User: The target is peroxisome assembly protein 12 from Diploscapter pachys. How can a 94-residue minibinder cover a site that mixes greasy side chains with charged ones?

Target: MGNTILKKNALWTPPPAPHKLLSEAEVLSLDTYKCPLCLKRRVNDTVLSVSGYVFCFNCIDTHVKRYNACPVTGLASNNQQLIRLYIQ

Starting binder: SEEMRARIFLAFVNLLRYLLKKLGGKDIIPKDIKEIVKKFSDEEIEIMKSNMKEVAQGKLSEEKKNELREIFRKHPEYKELVELAESVLNKLNQ

Structure prediction before any mutation:
């Protein structure tokens, strides 16, 4: 009984701990053009309104759909709180 | 919540810094943001939060620009913050 359960659990391990995410201080130190999730120049700059941090649209949309939280602050979040940034 | 207020304020300041740099201005980094936010009322913080989309999109009305200017001008002791806000709002004016 127990051995079979342990072997099945080895094939289906729980998800790993959350990704290594930058602390708020680390994010504030980034170049203003970098996404805190992918660490590359942002594509389709998007602010998460509950925390005000700016990300690539795809990076933050994927993250909040999966985790329902801001990757920097941990504040509860959803994709309706995403605002595309535009410069005229 | 004091933490939430500081987060909203930092969000707005970070947006202003991003916009100023994008618009060709020098980066202005206000010091002591977490202490400064304590001087702003909850209503002023909510105005920043509620206007974040229009600021980000460069579609802020002159009335809303003036409202934001007045909020920051109430605290002239925070010279860098006022300069940051004024610089962005003036450049959005075209």
């Amino acid at each position: 009984m127990g051995n079979t359960i342990l072997k099945k659990n080895a094939l289906w391990t729980p998800p790993p701990a959350p990704h290594k995410l930058l602390s708020e201080a680390e994010v504030l130190s980034l170049d203003t053009y970098k996404c805190p999730l992918c660490l590359k120049r942002r594509v389709n700059d998007t602010v998460l309104s509950v925390s005000g941090y700016v990300f690539c649209f795809n990076c933050i949309d994927t993250h909040v759909k999966r985790y329902n939280a801001c990757p920097v602050t941990g504040l509860a979040s959803n994709n309706q709180q995403l605002i595309r940034l535009y410069i005229q | 919540s004091e933490e939430m207020r500081a987060r909203i304020f930092l969000a707005f300041v970070n947006l202003l810094r991003y916009l100023l740099k994008k618009l060709g201005g020098k980066d202005i980094i206000p010091k002591d943001i977490k202490e400064i936010v304590k001087k702003f009322s909850d209503e002023e913080i909510e105005i920043m939060k509620s206007n974040m989309k229009e600021v980000a999109q460069g579609k802020l009305s002159e009335e809303k620009k003036n409202e934001l200017r007045e909020i920051f001008r109430k605290h002239p002791e925070y010279k860098e913050l006022v300069e940051l806000a004024e610089s962005v709002l003036n450049k959005l004016n075209q």

Expert: It must bury hydrophobic surface without stranding charges away from water or a partner. All structures and outcomes here are computed predictions, not measurements.

User: Binder Tyr18, in helix 1, lies against target Arg42, Asp45 and Leu85, hydrogen-bonding to Asp45. Would editing tyrosine 18 to lysine weaken or strengthen binding?

Expert: Weaken it, the predictions say. No reliable pose emerges; Arg42 may repel the lysine.

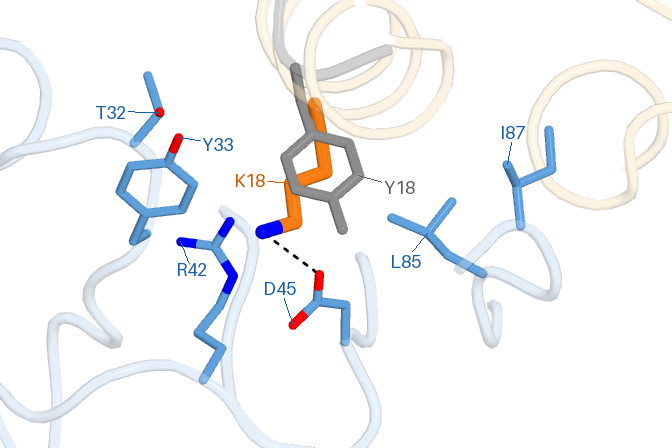
Tyrosine 18 to lysine near Arg42, Asp45 and Leu85, with the old side chain gray, the new orange and target residues blue. These views use one predicted model apiece and draw its polar contacts as dashes; the discussion ignores those that don't recur across predictions.

User: Where do arginine 7 to asparagine, alanine 11 to histidine and methionine 52 to leucine land? Arg7 contacts target Glu24 and Thr73, Ala11 meets Ser51 and Gly52, and Met52 grazes Val47 and Ser49.

Expert: Below the start, as modelled, with uncertain placement. Losing the Glu24 salt bridge or crowding Gly52 could be responsible.

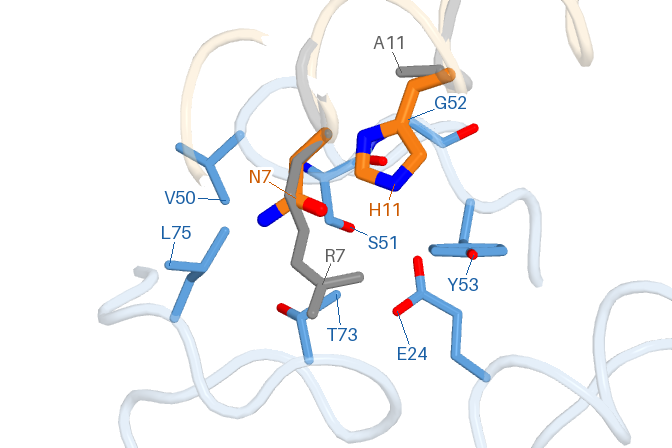
Arginine 7 to asparagine and alanine 11 to histidine, overlaid on the earlier pose near Glu24, Ser51 and Gly52.

User: How does tyrosine 18 to isoleucine stack up, replacing the ring beside target Arg42, Asp45 and Leu85?

Expert: Far ahead in predicted binding, becoming the running best. Ile18 meets target Thr32, Arg42 and Val54, while binder Arg17 hydrogen-bonds to Leu28's backbone. A compact hydrophobe may seat the helix better.

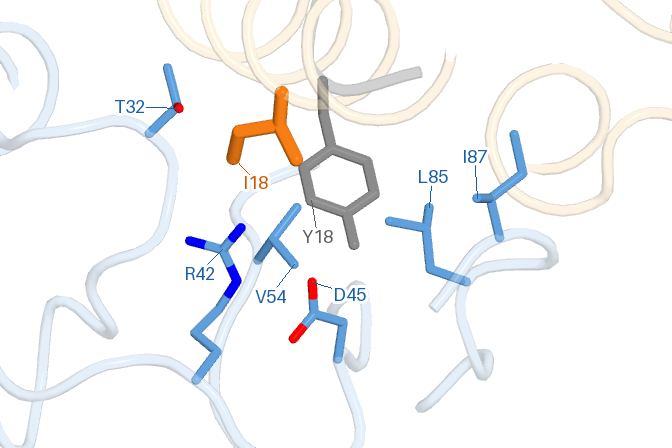
Tyrosine 18 to isoleucine among Thr32, Arg42 and Val54.

User: Should alanine 11 to glutamate, isoleucine 18 to threonine and alanine 56 to leucine bind worse? Ala11 touches target Gly52 and Tyr53; Ile18 touches Thr32, Arg42 and Val54; Ala56 touches Val47 and bonds backbone-to-backbone with Tyr86.

Expert: Yes, far worse by prediction, with no dependable pose. Enlarged alanines may not fit, and threonine offers less hydrophobic surface.

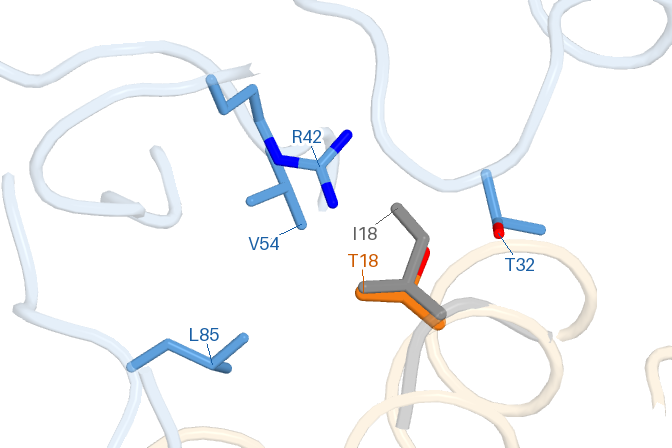
Isoleucine 18 to threonine, overlaid on the earlier pose near Thr32, Arg42 and Val54.

User: Binder Lys22, near target Arg42, salt-bridges Asp45, lies along Leu85 and Ile87, and bonds to Gln88's backbone. With lysine 22 to leucine, is binding predicted to drop?

Expert: Yes. Leucine only brushes Asp45, Leu85 and Ile87. The amine's bonds probably outweigh any repulsion from Arg42.

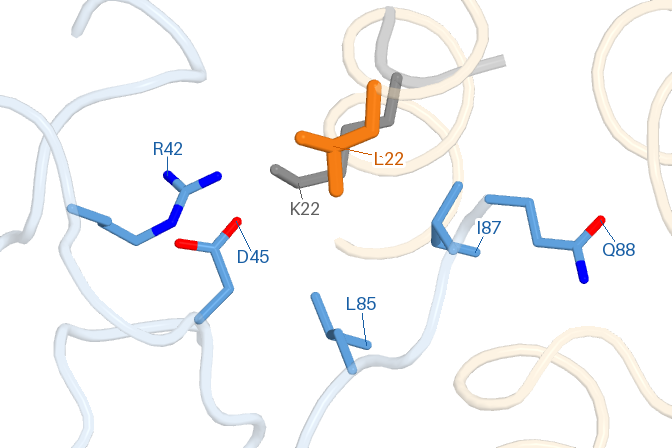
Lysine 22 to leucine near Asp45, Leu85 and Ile87.

User: Describe the affinity change from leucine 19 to isoleucine, lysine 21 to histidine and isoleucine 33 to tyrosine. Leu19 rests on target Leu85; the others graze Thr32 and Leu28, respectively.

Expert: Predicted affinity falls. The new residues meet Ile87, Thr32 and Leu28, but binder Lys22 loses its Gln88 bond, perhaps offsetting the added packing.

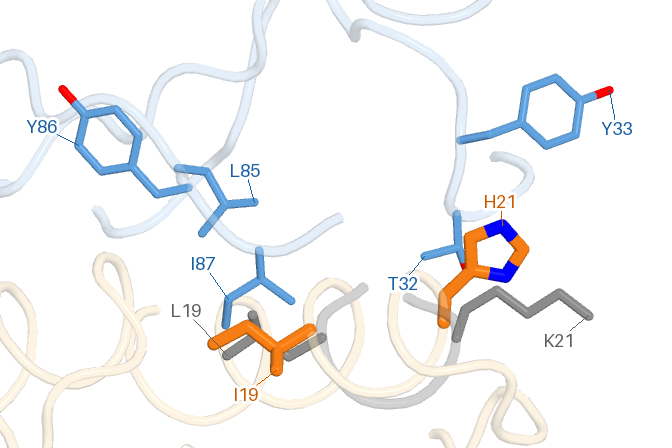
Leucine 19 to isoleucine and lysine 21 to histidine near Thr32, Leu85 and Ile87.

User: Would lysine 39 to aspartate with lysine 91 to arginine bind weaker or stronger? Neither lysine steadily touches the target.

Expert: Weaker, the model suggests. Neither replacement engages the target, and helix 1 loses contacts for no evident reason.

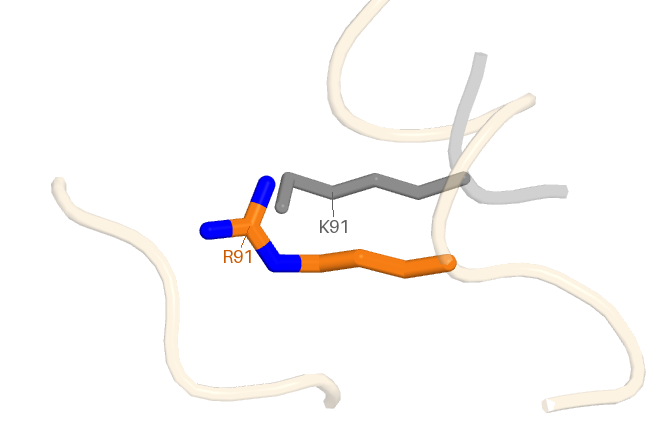
Lysine 91 to arginine, with no target residue close enough to draw.

User: Where does phenylalanine 9 to leucine with leucine 10 to lysine land? Phe9 has no steady partner; Leu10 touches target Glu24 and Leu28.

Expert: Far above the running best in the predictions, and both edits carry forward. Leu9 stays off the interface, Lys10 salt-bridges Glu24, and binder Asn14 bonds to target Ser51's backbone. Charge pairing plausibly helps, though neither edit is isolated.

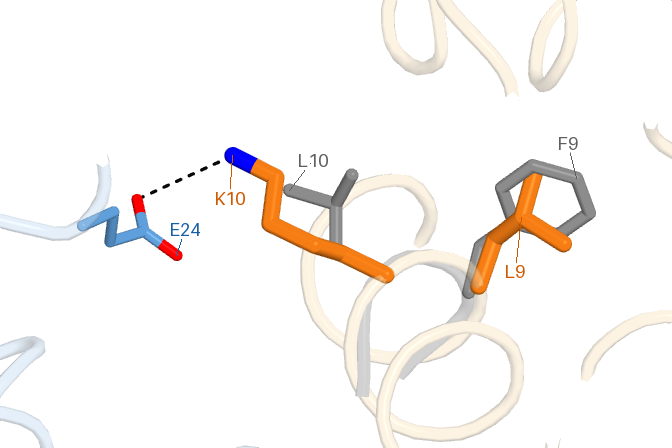
Leucine 10 to lysine and phenylalanine 9 to leucine, with Glu24 and the old binder overlaid on the new pose.

User: How does lysine 22 to asparagine with methionine 52 to histidine compare? Lys22 bonds to target Asp45 and Gln88; Met52 rests on Ser49.

Expert: Far behind in modelled binding. Asn22 makes only glancing contact, His52 meets target Gly52, and binder Asn14 loses its Ser51 bond. Asparagine probably lacks the needed reach and charge.

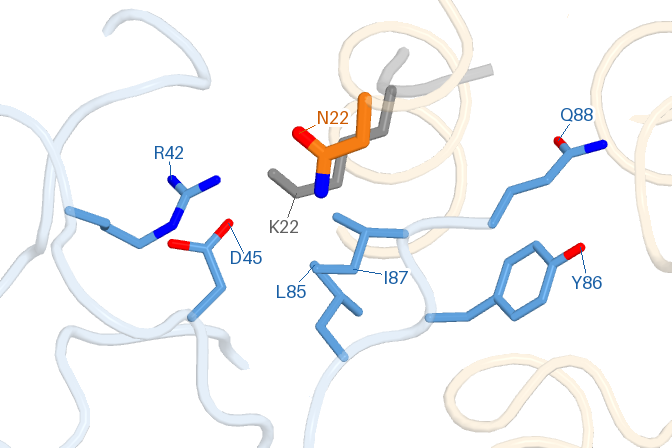
Lysine 22 to asparagine near Arg42, Asp45 and Leu85.

User: Should isoleucine 18 to tyrosine, isoleucine 33 to proline and glutamate 67 to threonine bind worse? Only Ile18 steadily touches the target, at Val54.

Expert: No, about the same is predicted, and the running best stays. Tyr18 hydrogen-bonds to Arg42 and Asp45, while binder Arg17 releases Leu28. Gains and losses may cancel, so tyrosine is not always costly.

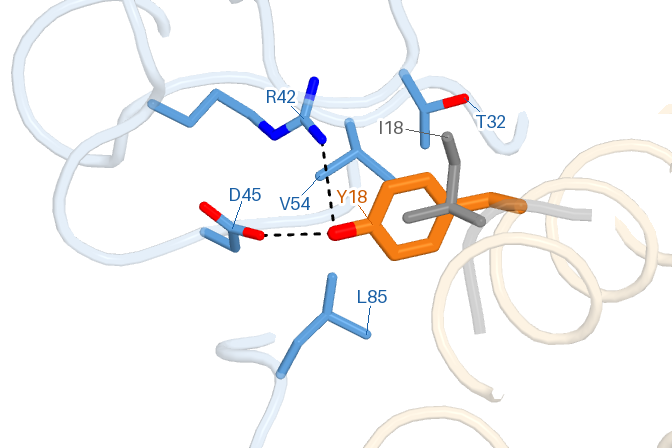
Isoleucine 18 to tyrosine among Arg42, Asp45 and Val54.

User: Assume glutamate 54 to aspartate and lysine 91 to arginine, both without steady target contacts. Is binding predicted to drop?

Expert: No, it is predicted to rise, making this mutant the running best. Neither replacement gains a partner, so contacts leave the improvement unexplained.

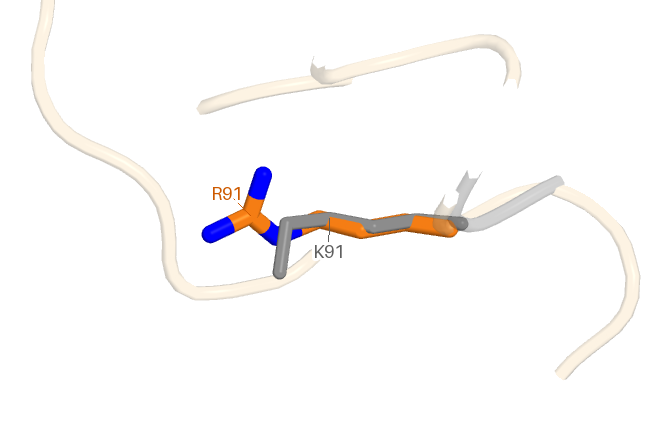
Lysine 91 to arginine, with no target residue within drawing range.

User: Describe the effect of isoleucine 18 to tyrosine with lysine 53 to leucine. Ile18 touches target Thr32 and Val54; Lys53 touches Ile83.

Expert: Predicted affinity falls sharply. Leu53 keeps Ile83 and Tyr18 bonds to Arg42 and Asp45, but binder Arg17 and Lys22 lose contacts. The ring may displace its neighbors, though Leu53 could also contribute.

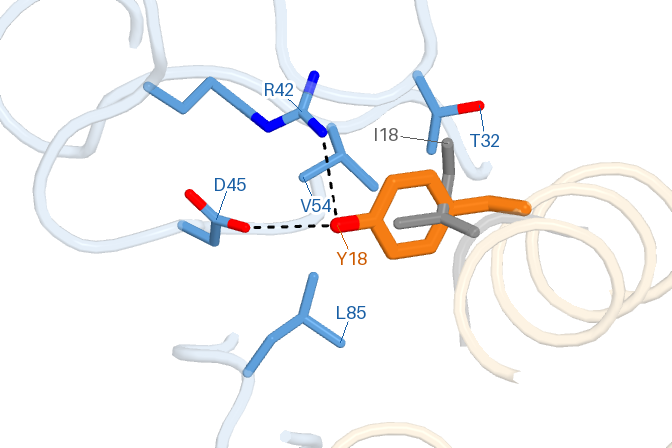
Isoleucine 18 to tyrosine near Thr32, Arg42 and Asp45.

User: Would alanine 6 to tyrosine, lysine 39 to aspartate and lysine 49 to arginine bind weaker or stronger? None of these positions steadily contacts the target.

Expert: Stronger, by prediction, and all three join the running best. They stay off the interface, but binder Arg7 regains its salt bridge to target Glu24, suggesting an indirect effect.

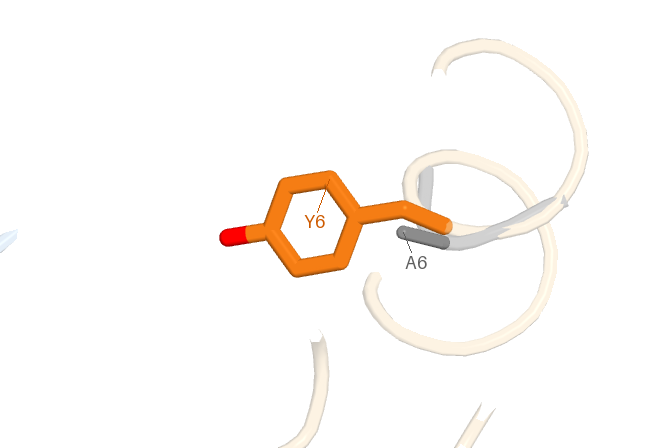
Alanine 6 to tyrosine, with no target residue near enough to show.

User: Where does isoleucine 18 to tyrosine with leucine 23 to methionine land? The old residues touch target Val54 and Ile87, respectively.

Expert: Far below the running best, as computed. Met23 keeps Ile87 and Tyr18 bonds to Asp45, but binder Arg17 and Lys22 again lose contacts, possibly because of the ring.

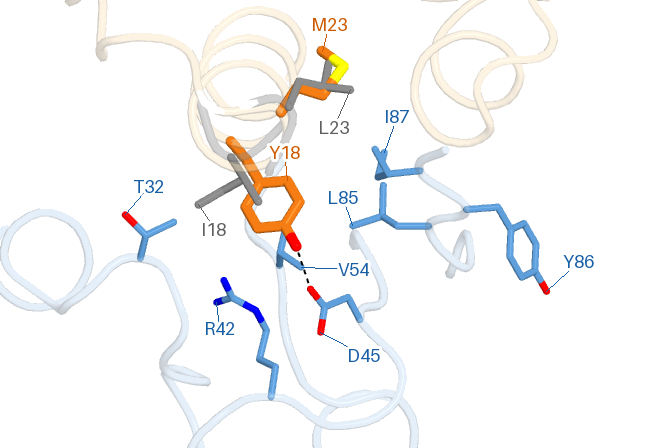
Isoleucine 18 to tyrosine and leucine 23 to methionine near Asp45, Val54 and Ile87.

User: How do arginine 7 to tyrosine, lysine 21 to methionine and lysine 53 to arginine stack up? Arg7 contacts target Glu24 and Leu75, Lys21 Thr32, and Lys53 Ile83.

Expert: Far behind in predicted affinity. The packing persists and Arg53 bonds to target Gln80's backbone, but Tyr7 cannot salt-bridge Glu24. That may matter, although binder Lys10 takes over the pairing.

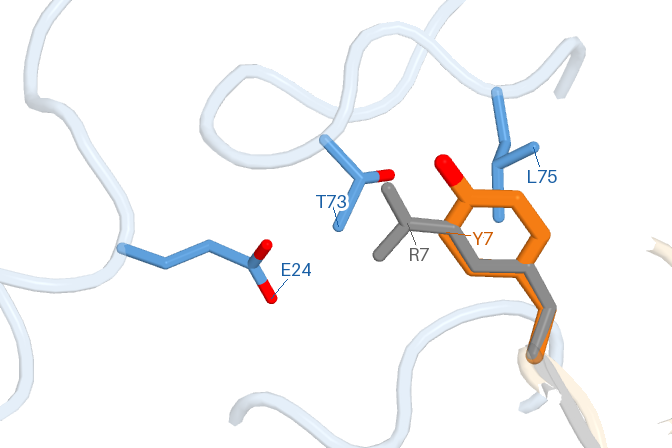
Arginine 7 to tyrosine near Glu24 and Leu75.

User: Binder Ala11 sits against target Ser51. Should alanine 11 to histidine alone bind worse?

Expert: Yes, far worse in the model. His11 bonds to Ser51's backbone and touches Gly52 and Tyr53, but binder Asn14 loses Ser51 and Gly52. The ring seems to crowd it out.

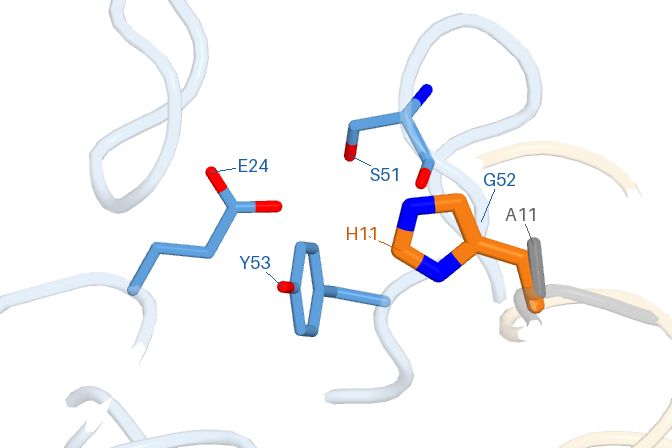
Alanine 11 to histidine near Ser51, Gly52 and Tyr53, with the old binder overlaid on the new pose.

User: Assume arginine 7 to serine and isoleucine 18 to lysine, replacing residues that contact target Glu24, Leu75 and Val54. Is binding predicted to drop?

Expert: Yes, steeply, and the pose shifts. Ser7 only skims Val50 and Leu75; Lys18 bonds to Thr32's backbone but sits near Arg42. A lost salt bridge and charge repulsion probably both hurt.

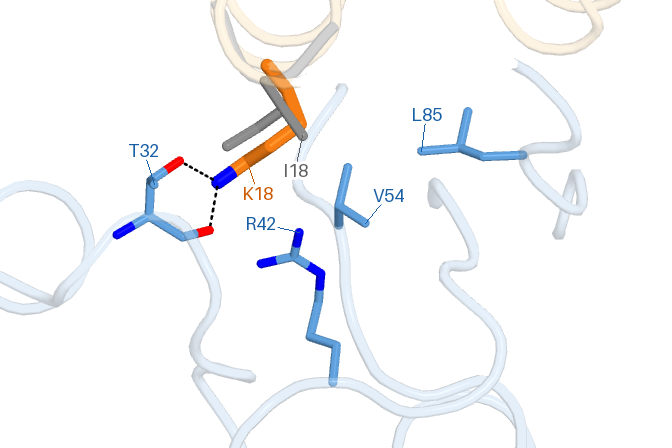
Isoleucine 18 to lysine near Thr32, Arg42 and Val54.

User: Which design comes out best overall?

Expert: The mutant carrying Tyr6, Leu9, Lys10, Ile18, Asp39, Arg49, Asp54 and Arg91. Its modelled interface is confident, and its predicted binding far exceeds the start's.

Final binder: SEEMRYRILKAFVNLLRILLKKLGGKDIIPKDIKEIVKDFSDEEIEIMRSNMKDVAQGKLSEEKKNELREIFRKHPEYKELVELAESVLNRLNQ

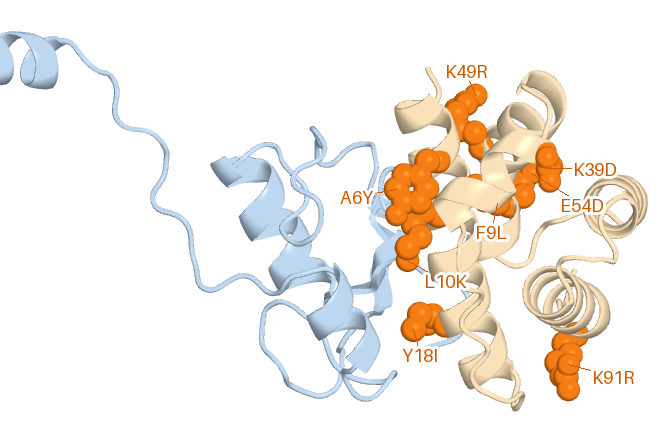
The final complex, target pale blue and binder pale orange, with side chains changed from the start as orange spheres.

User: What does this target want from a binder?

Expert: The predictions favor helix 1 carrying the interface, with a compact hydrophobe at 18 against target Val54 and long positive side chains at 7 and 22 for Glu24 and Asp45. Lysine at 10 may help, though its salt bridge comes and goes. A small residue at 11 appears to leave Asn14 room to reach target Ser51's backbone, while Arg17 reaches Leu28's. Binder Leu15 and Leu23 cover target Val47 and Ile87; in helix 3, Lys53, Ala56 and Gln57 meet Ile83, and Ala56 pairs backbones with Tyr86.

They disfavor bulk at 11, lysine at 18 and neutral residues at 22. Tyrosine at 18 is usually unfavorable too, as is removing Arg7, though that edit never appears alone.